Scientist: A methionine near the end of a helix marks this site on the DUF488 domain-containing protein from a candidate division Zixibacteria bacterium. Our binder is a nanobody.

The target sequence is: MGTIYTAGYGSISIDLFFSLLKRQKIKILIDIRSRPYSKSRPEYRKQALEKFAGKEGIEYRFLGDKLGGRPNDGAYYHSDGSVKYQLLRKSPAYKEGIAELVALAETSDLCIMCAESLPQRCHRGFLVSETLYRMGIETRHILHEGRLIEHGKLRHEFKAGQIDLL

The starting nanobody is: EVQLVESGGGLVQAGGSLRLSCVASGITSSRSIMAWYRQPPGNERDWVATIARRRIAYADSVKGRFTVSRDNAKNTLYLQMNSLEPEDTATYYCWDFSGNIWGQGTLVTVSS

Co-folded model of the target and the binder:
Amino acid sequence: MGTIYTAGYGSISIDLFFSLLKRQKIKILIDIRSRPYSKSRPEYRKQALEKFAGKEGIEYRFLGDKLGGRPNDGAYYHSDGSVKYQLLRKSPAYKEGIAELVALAETSDLCIMCAESLPQRCHRGFLVSETLYRMGIETRHILHEGRLIEHGKLRHEFKAGQIDLL
Amino acid sequence: EVQLVESGGGLVQAGGSLRLSCVASGITSSRSIMAWYRQPPGNERDWVATIARRRIAYADSVKGRFTVSRDNAKNTLYLQMNSLEPEDTATYYCWDFSGNIWGQGTLVTVSS
């Protein structure tokens, strides 16, 4: 039974990012960015990232179409442009993405990733990991200093009402 | 279209056992994640156990006493409850993640 990790690359090099993954013997990197693109960080673009992961012996999977934090459908947005996470987590695509994630984790240690370094500021934390946590599936957040924090412990750092708004 | 029906609740003495059943109808192959919740009288609904393919998780308060299982041929999810305590008194609900579908609940009362 595999462990589900999370990580955000923030400002660190791709070499350091993958060294963090390899310390945990992660086999599958799951990209949950709605747009797996970066003008300033071409090494984290989908194709480049997939190639680099392959060289490191890590399988790359894109699930940003199901687990992304910024969906294409405008129905998931408030008028100010913020995302209606309470509605998003009820979408068929999101639920299918969660089911796929759990299935992949049955046999392999995996890491879901986004760009934001801090899990409490990223949908990987307050949305995806929170969904899993509420059904008893623990996730571990990999921090840039190499420390691991269980999602249950991280939840104390969420702003009041932030989890309920999701 | 999809329905979940719990059964097996009742009155039991502390230390006793009960087995709850949750029969599913109209469920598709997406039944990979199912769970048991319970709602004690006057309280909010609490998570009890999850079964997701081969992954099984339990709330700390029930570990070692409760066992979740399923029979795919009968489309039935089970909760075996042993060493019951008065604090286990609640309405127990079966839940399907993909459909966000709840059963009607079955009442379990544990007397001292």

Numbering runs sequentially along each chain, without an antibody scheme. How do the two meet?

Colleague: Every structure and change in binding here is a computed prediction, not an observation. That methionine, target M135, lies against binder W47, T50 and F97. The binder's CDR3 reaches target K95, while R53 and R54 in its CDR2 form salt bridges with target E106. Each variant is built on the best design so far, the incumbent, and compared with it.

Scientist: What do G99L and N100E do together in CDR3?

Colleague: They give a large predicted loss. Both original residues only graze target K95. Leucine does likewise and glutamate gains a salt bridge to it, but binder R54 loses its bridge to target E106. Neither replacement can be blamed alone, and the starting design stays.

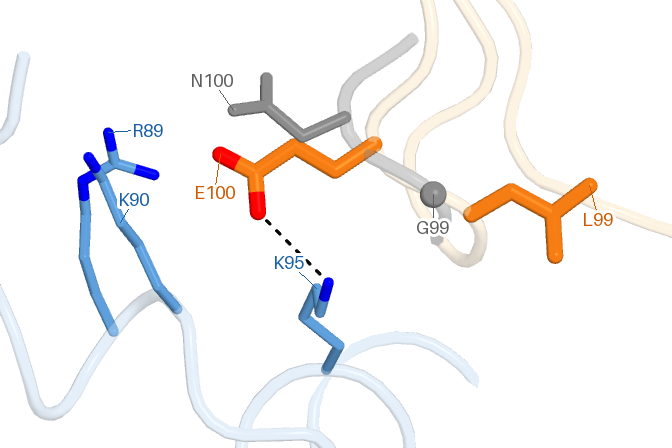
G99L and N100E near target R89, K90 and K95, with old side chains gray, new ones orange and target residues blue. Only one of the repeated predictions is pictured each time, with dashes for its possible hydrogen bonds; a bond that most other predictions lack is treated as absent in the text.

Scientist: And F97M, in the same loop?

Colleague: That is expected to hurt badly. Phenylalanine nestles among target K95, I98, T131 and M135, whereas the methionine variant has no reliable placement. Hydrophobic character alone may be insufficient without the broad, rigid ring.

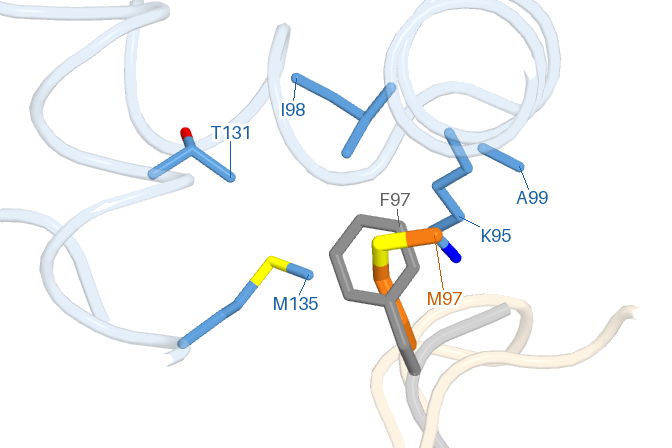
F97M among target K95, I98, A99, T131 and M135.

Scientist: What about N100D by itself?

Colleague: It brings a predicted gain and becomes the incumbent. Aspartate, like asparagine, only brushes target K95, so the contacts don't explain the difference. Attraction to the lysine's positive charge is plausible; the earlier glutamate is no clean test of that, because it comes paired with G99L.

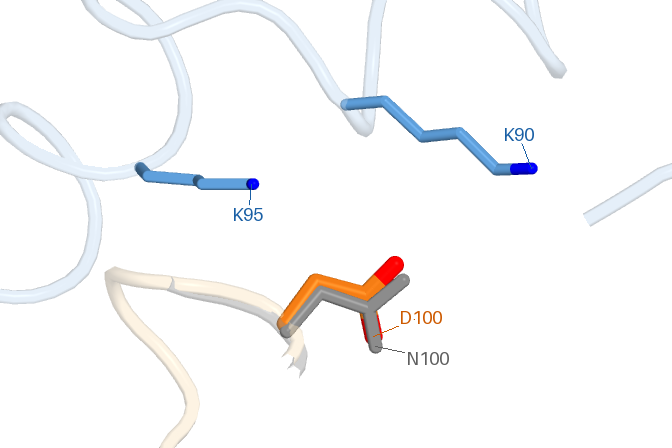
N100D beside target K90 and K95.

Scientist: How does S32G fare in CDR1?

Colleague: It is expected to hurt. Serine's faint contact with target A99 disappears, and neighbouring binder I33 no longer rests on target V102. Glycine may loosen the loop that positions this isoleucine.

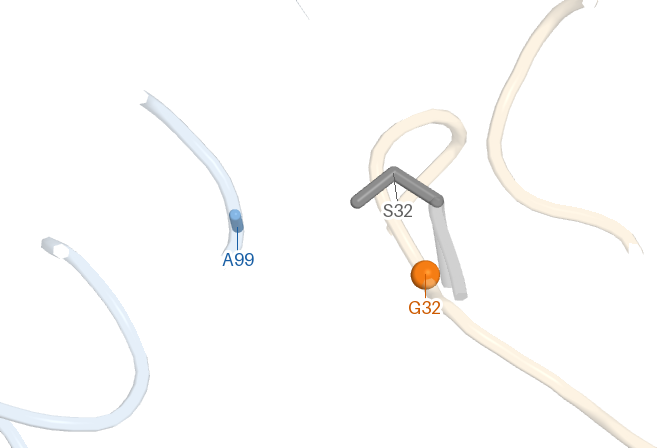
S32G near target A99.

Scientist: Suppose that neighbour changes, with I33F?

Colleague: A large loss is predicted. Isoleucine fits against target V102 and M135, but with phenylalanine the binding arrangement becomes uncertain. The ring may be too bulky for a space that suits a smaller, branched side chain.

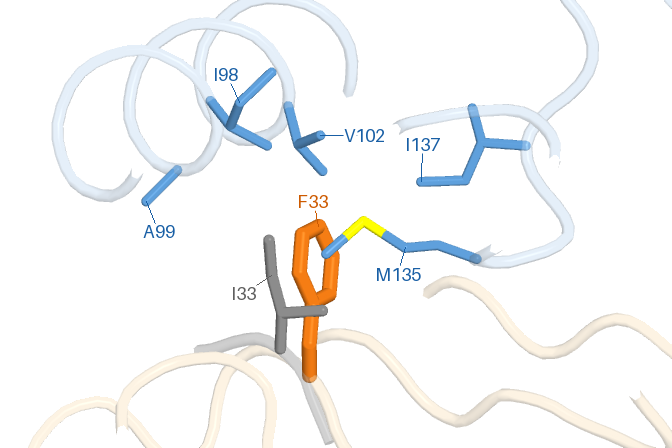
I33F with target I98, V102, M135 and I137.

Scientist: Back in CDR3, what does S98D do?

Colleague: It gives a predicted loss. Both residues hydrogen-bond to target K95 through their own backbone, so the contacts offer no explanation. Placing another acid near that lysine is apparently not enough.

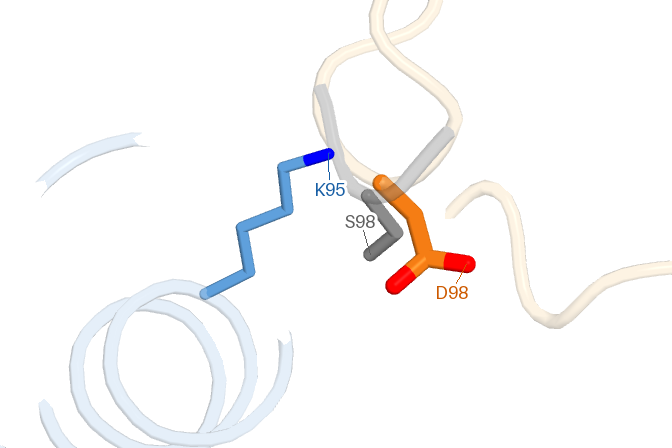
S98D next to target K95.

Scientist: What if A57R in CDR2 is combined with D100N?

Colleague: The pair is expected to hurt greatly. In the incumbent, alanine sits against target G136 and aspartate skims target K95; in the variant, neither new residue can be placed with confidence. Undoing N100D presumably costs something, and arginine may crowd the target loop, but its share is unknown.

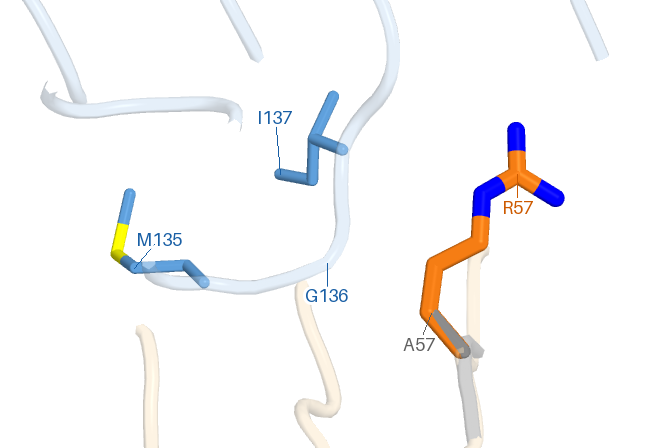
A57R near target M135, G136 and I137, with the variant laid onto the earlier design's pose.

Scientist: And R54K with R55Y, both in CDR2?

Colleague: That variant shows a predicted loss. Lysine keeps the backbone hydrogen bond and packing with target E106 but lacks the salt bridge. Tyrosine still lies against target M1 and I137, and trades arginine's hydrogen bond to the target G2 backbone for bonds to E106 and the G136 backbone. Binder T50, R53 and A57 also lose packing, so the cause can't be narrowed to one change.

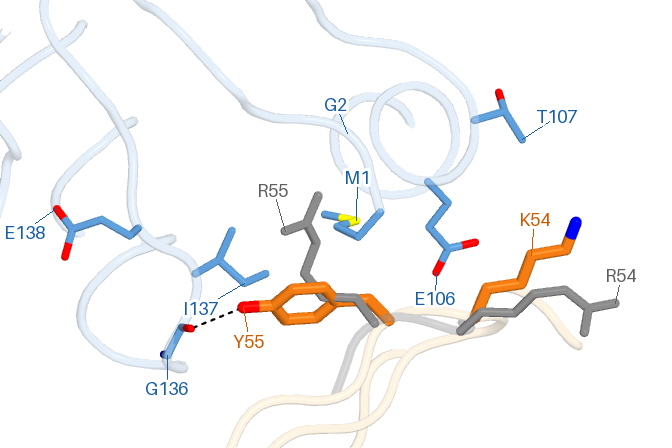
R54K and R55Y with target M1, G2, E106, G136 and I137.

Scientist: What happens with W95T, at the start of CDR3?

Colleague: The predicted loss is large. In the incumbent, this tryptophan presses against target M135, and with threonine no dependable arrangement emerges. A small polar side chain probably cannot supply the surface that the ring offers the methionine.

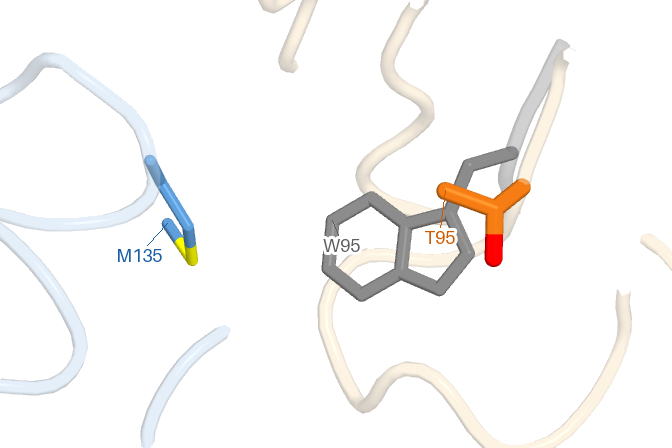
W95T beside target M135.

Scientist: How about F97N?

Colleague: It too is expected to hurt severely. Asparagine hydrogen-bonds to the backbone of target K95 but gives up the ring's packing against K95, I98, T131 and M135. Elsewhere, binder I33 picks up target I98 and binder R53 leaves target A103. A polar bond seems a poor exchange for covering this largely nonpolar patch.

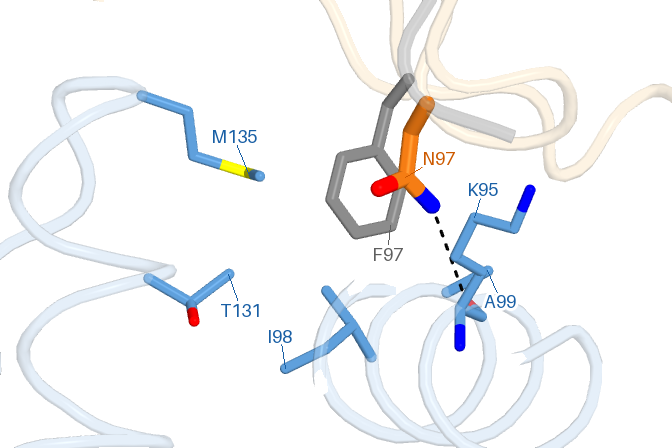
F97N among target K95, I98, T131 and M135.

Scientist: What does R54S do in CDR2?

Colleague: It is expected to help, and joins N100D in the incumbent. Serine keeps the backbone hydrogen bond to target E106 and adds one from its hydroxyl, although binder positions 53 and 54 both lose their salt bridges to that glutamate. A short donor may hold E106 at less cost in flexibility than a long arginine or lysine.

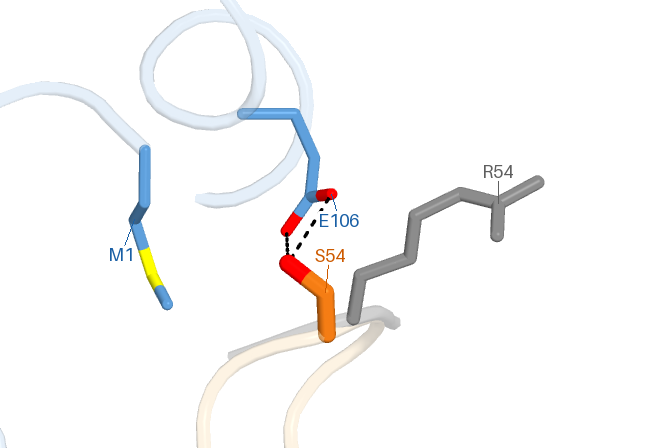
R54S with target M1 and E106.

Scientist: And F97Y together with S98P in CDR3?

Colleague: They give a large predicted gain, and both are carried forward. Tyrosine retains packing with target K95, I98 and M135, though not T131. Proline, which has no backbone NH to donate, exchanges serine's hydrogen bond for packing against target K95 and A99. Binder R31 now settles on target A99, E100 and A103, while binder T50, R53 and A57 shed some packing. Proline may stiffen the loop in a useful shape, but the credit belongs to the pair.

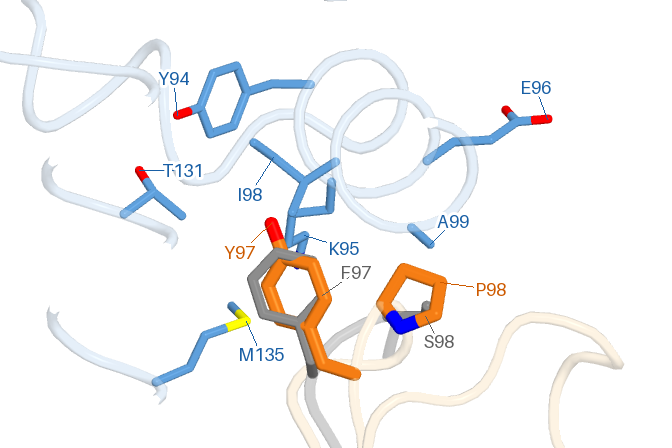
F97Y and S98P with target K95, I98, A99, T131 and M135.

Scientist: What comes of R55G in CDR2?

Colleague: A predicted loss. Arginine lies along target M1 and I137 and hydrogen-bonds to the backbones of target G2 and A105, whereas glycine scarcely reaches M1. Binder S54 also loses its hydrogen bonds to target E106. New contacts, including a restored bridge from binder R53 to E106, apparently don't compensate.

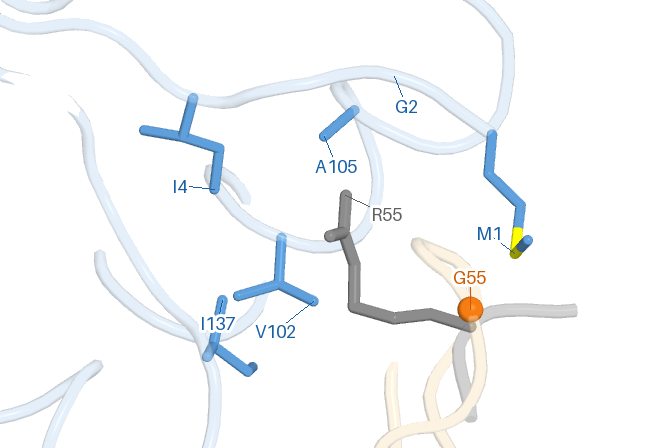
R55G near target M1, G2, A105 and I137.

Scientist: What about W95G in CDR3?

Colleague: That is expected to hurt a great deal. Tryptophan's contact with target M135 vanishes, and glycine makes no lasting contact of its own. Binder R31 leaves target A99, binder Y37 loses its bond to the target R134 backbone, and binder S54 loses its backbone bond to target E106. Such scattered effects suggest that the tryptophan helps seat the whole nanobody.

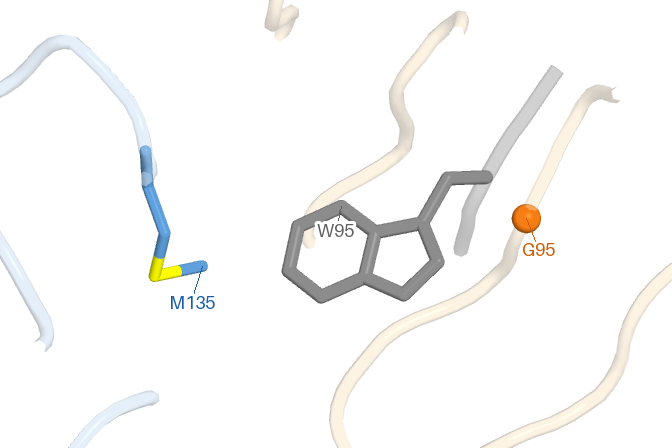
W95G beside target M135.

Scientist: How does a charge reversal in CDR2, R53D, turn out?

Colleague: Predicted binding is essentially unchanged, and the incumbent stays. Both side chains rest against target E106, with aspartate bringing a like charge close to it. The incumbent's arginine has no salt bridge there, which may be why its charge matters so little.

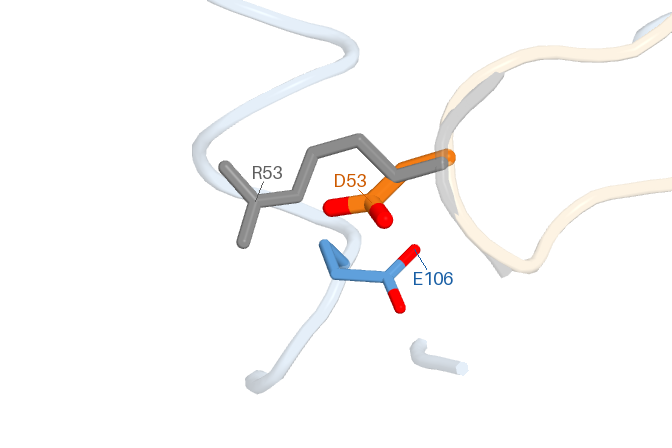
R53D next to target E106.

Scientist: And the same reversal nearby, R55D?

Colleague: Here a large loss is predicted. Aspartate touches target M1 and bonds to its backbone, but arginine's contacts with target G2, A105 and I137 are gone. Binder S54 loses its backbone bond to target E106, even as binder R53 regains its bridge. A short acid probably lacks both the reach and the hydrogen-bond donors that this spot favors.

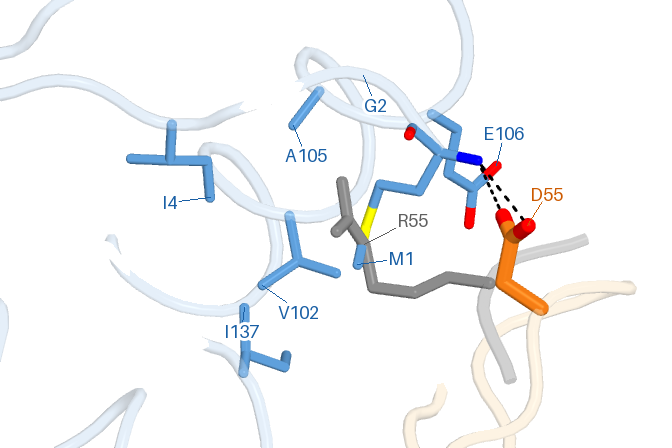
R55D with target M1, G2, A105, E106 and I137.

Scientist: What do T50L in CDR2 and Y97W in CDR3 do together?

Colleague: They are expected to hurt sharply. Leucine swaps threonine's hydrogen bond to the target M135 backbone for packing against M135 and I137. Tryptophan keeps tyrosine's partners, adding target T131 and a bond to the target K95 backbone, while binder R55 loses its bond to target A105. Lost bonds or crowding could outweigh the added contact, though neither replacement is tested alone.

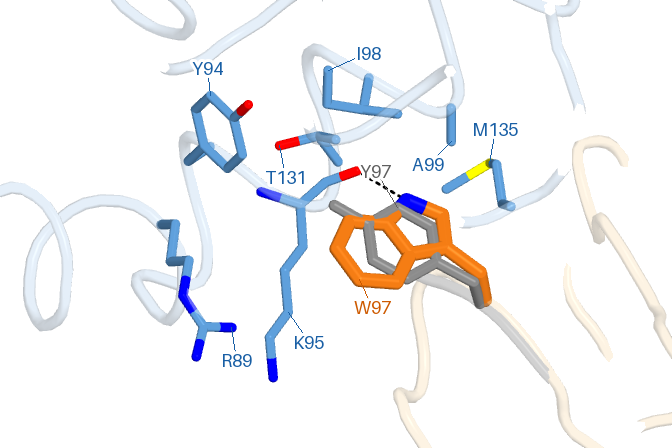
Y97W among target K95, I98, T131 and M135.

Scientist: And A57H in CDR2?

Colleague: It gives a predicted loss. Alanine only grazes target G136, and histidine is similarly marginal against G136 and I137. These contacts leave the result unexplained.

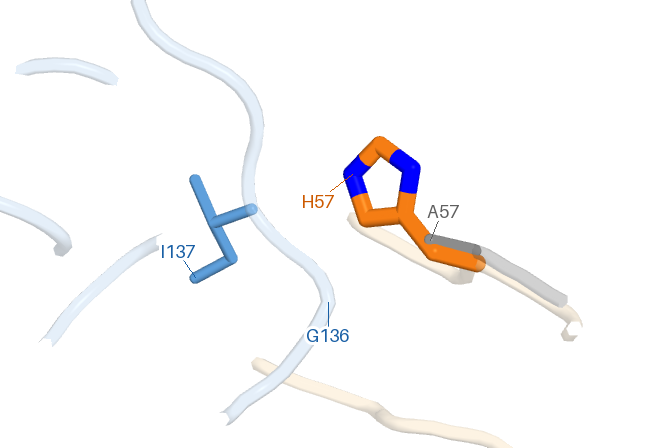
A57H near target G136 and I137.

Scientist: Which design comes out best overall?

Colleague: The one carrying R54S, F97Y, S98P and N100D, with a large predicted gain over the start. Its interface is confidently modelled, and in it binder D100 forms a salt bridge with target K95.

Its sequence is: EVQLVESGGGLVQAGGSLRLSCVASGITSSRSIMAWYRQPPGNERDWVATIARSRIAYADSVKGRFTVSRDNAKNTLYLQMNSLEPEDTATYYCWDYPGDIWGQGTLVTVSS

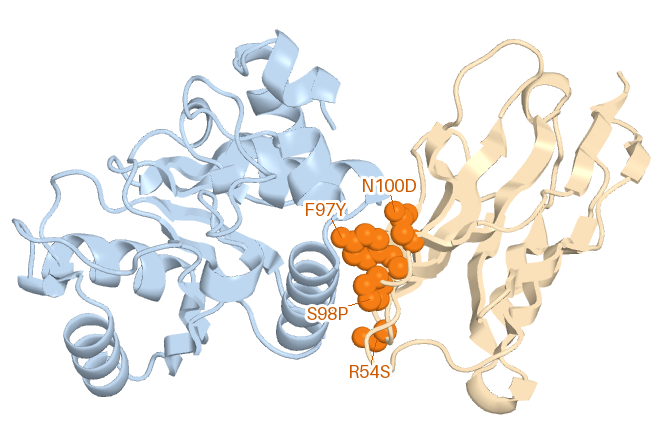
The whole final complex, with the target pale blue, the binder pale orange and side chains that differ from the start as orange spheres.

Scientist: So what does this target want from a binder?

Colleague: The predictions favor close nonpolar packing around target M135, I98 and V102, supplied by binder I33, W95 and a phenylalanine or tyrosine ring at 97. The best version pairs Y97 with P98. Alongside them, binder Y37, W47 and T50 hydrogen-bond to the target backbone at R134 and M135, though their individual worth is untested.

Around that core, they favor serine at binder 54 to bond with target E106, arginine at binder 55 to reach the target G2 and A105 backbones, and aspartate at binder 100 near target K95. Binder 53 tolerates either charge.

On the binder, they argue against shrinking W95 or R55, removing the ring at 97, putting glycine at 32 or aspartate at 98, and adding bulk at 33 or 57. An extra salt bridge or more packing is no guarantee of a predicted gain, so each replacement is best judged by what the rest of the interface keeps.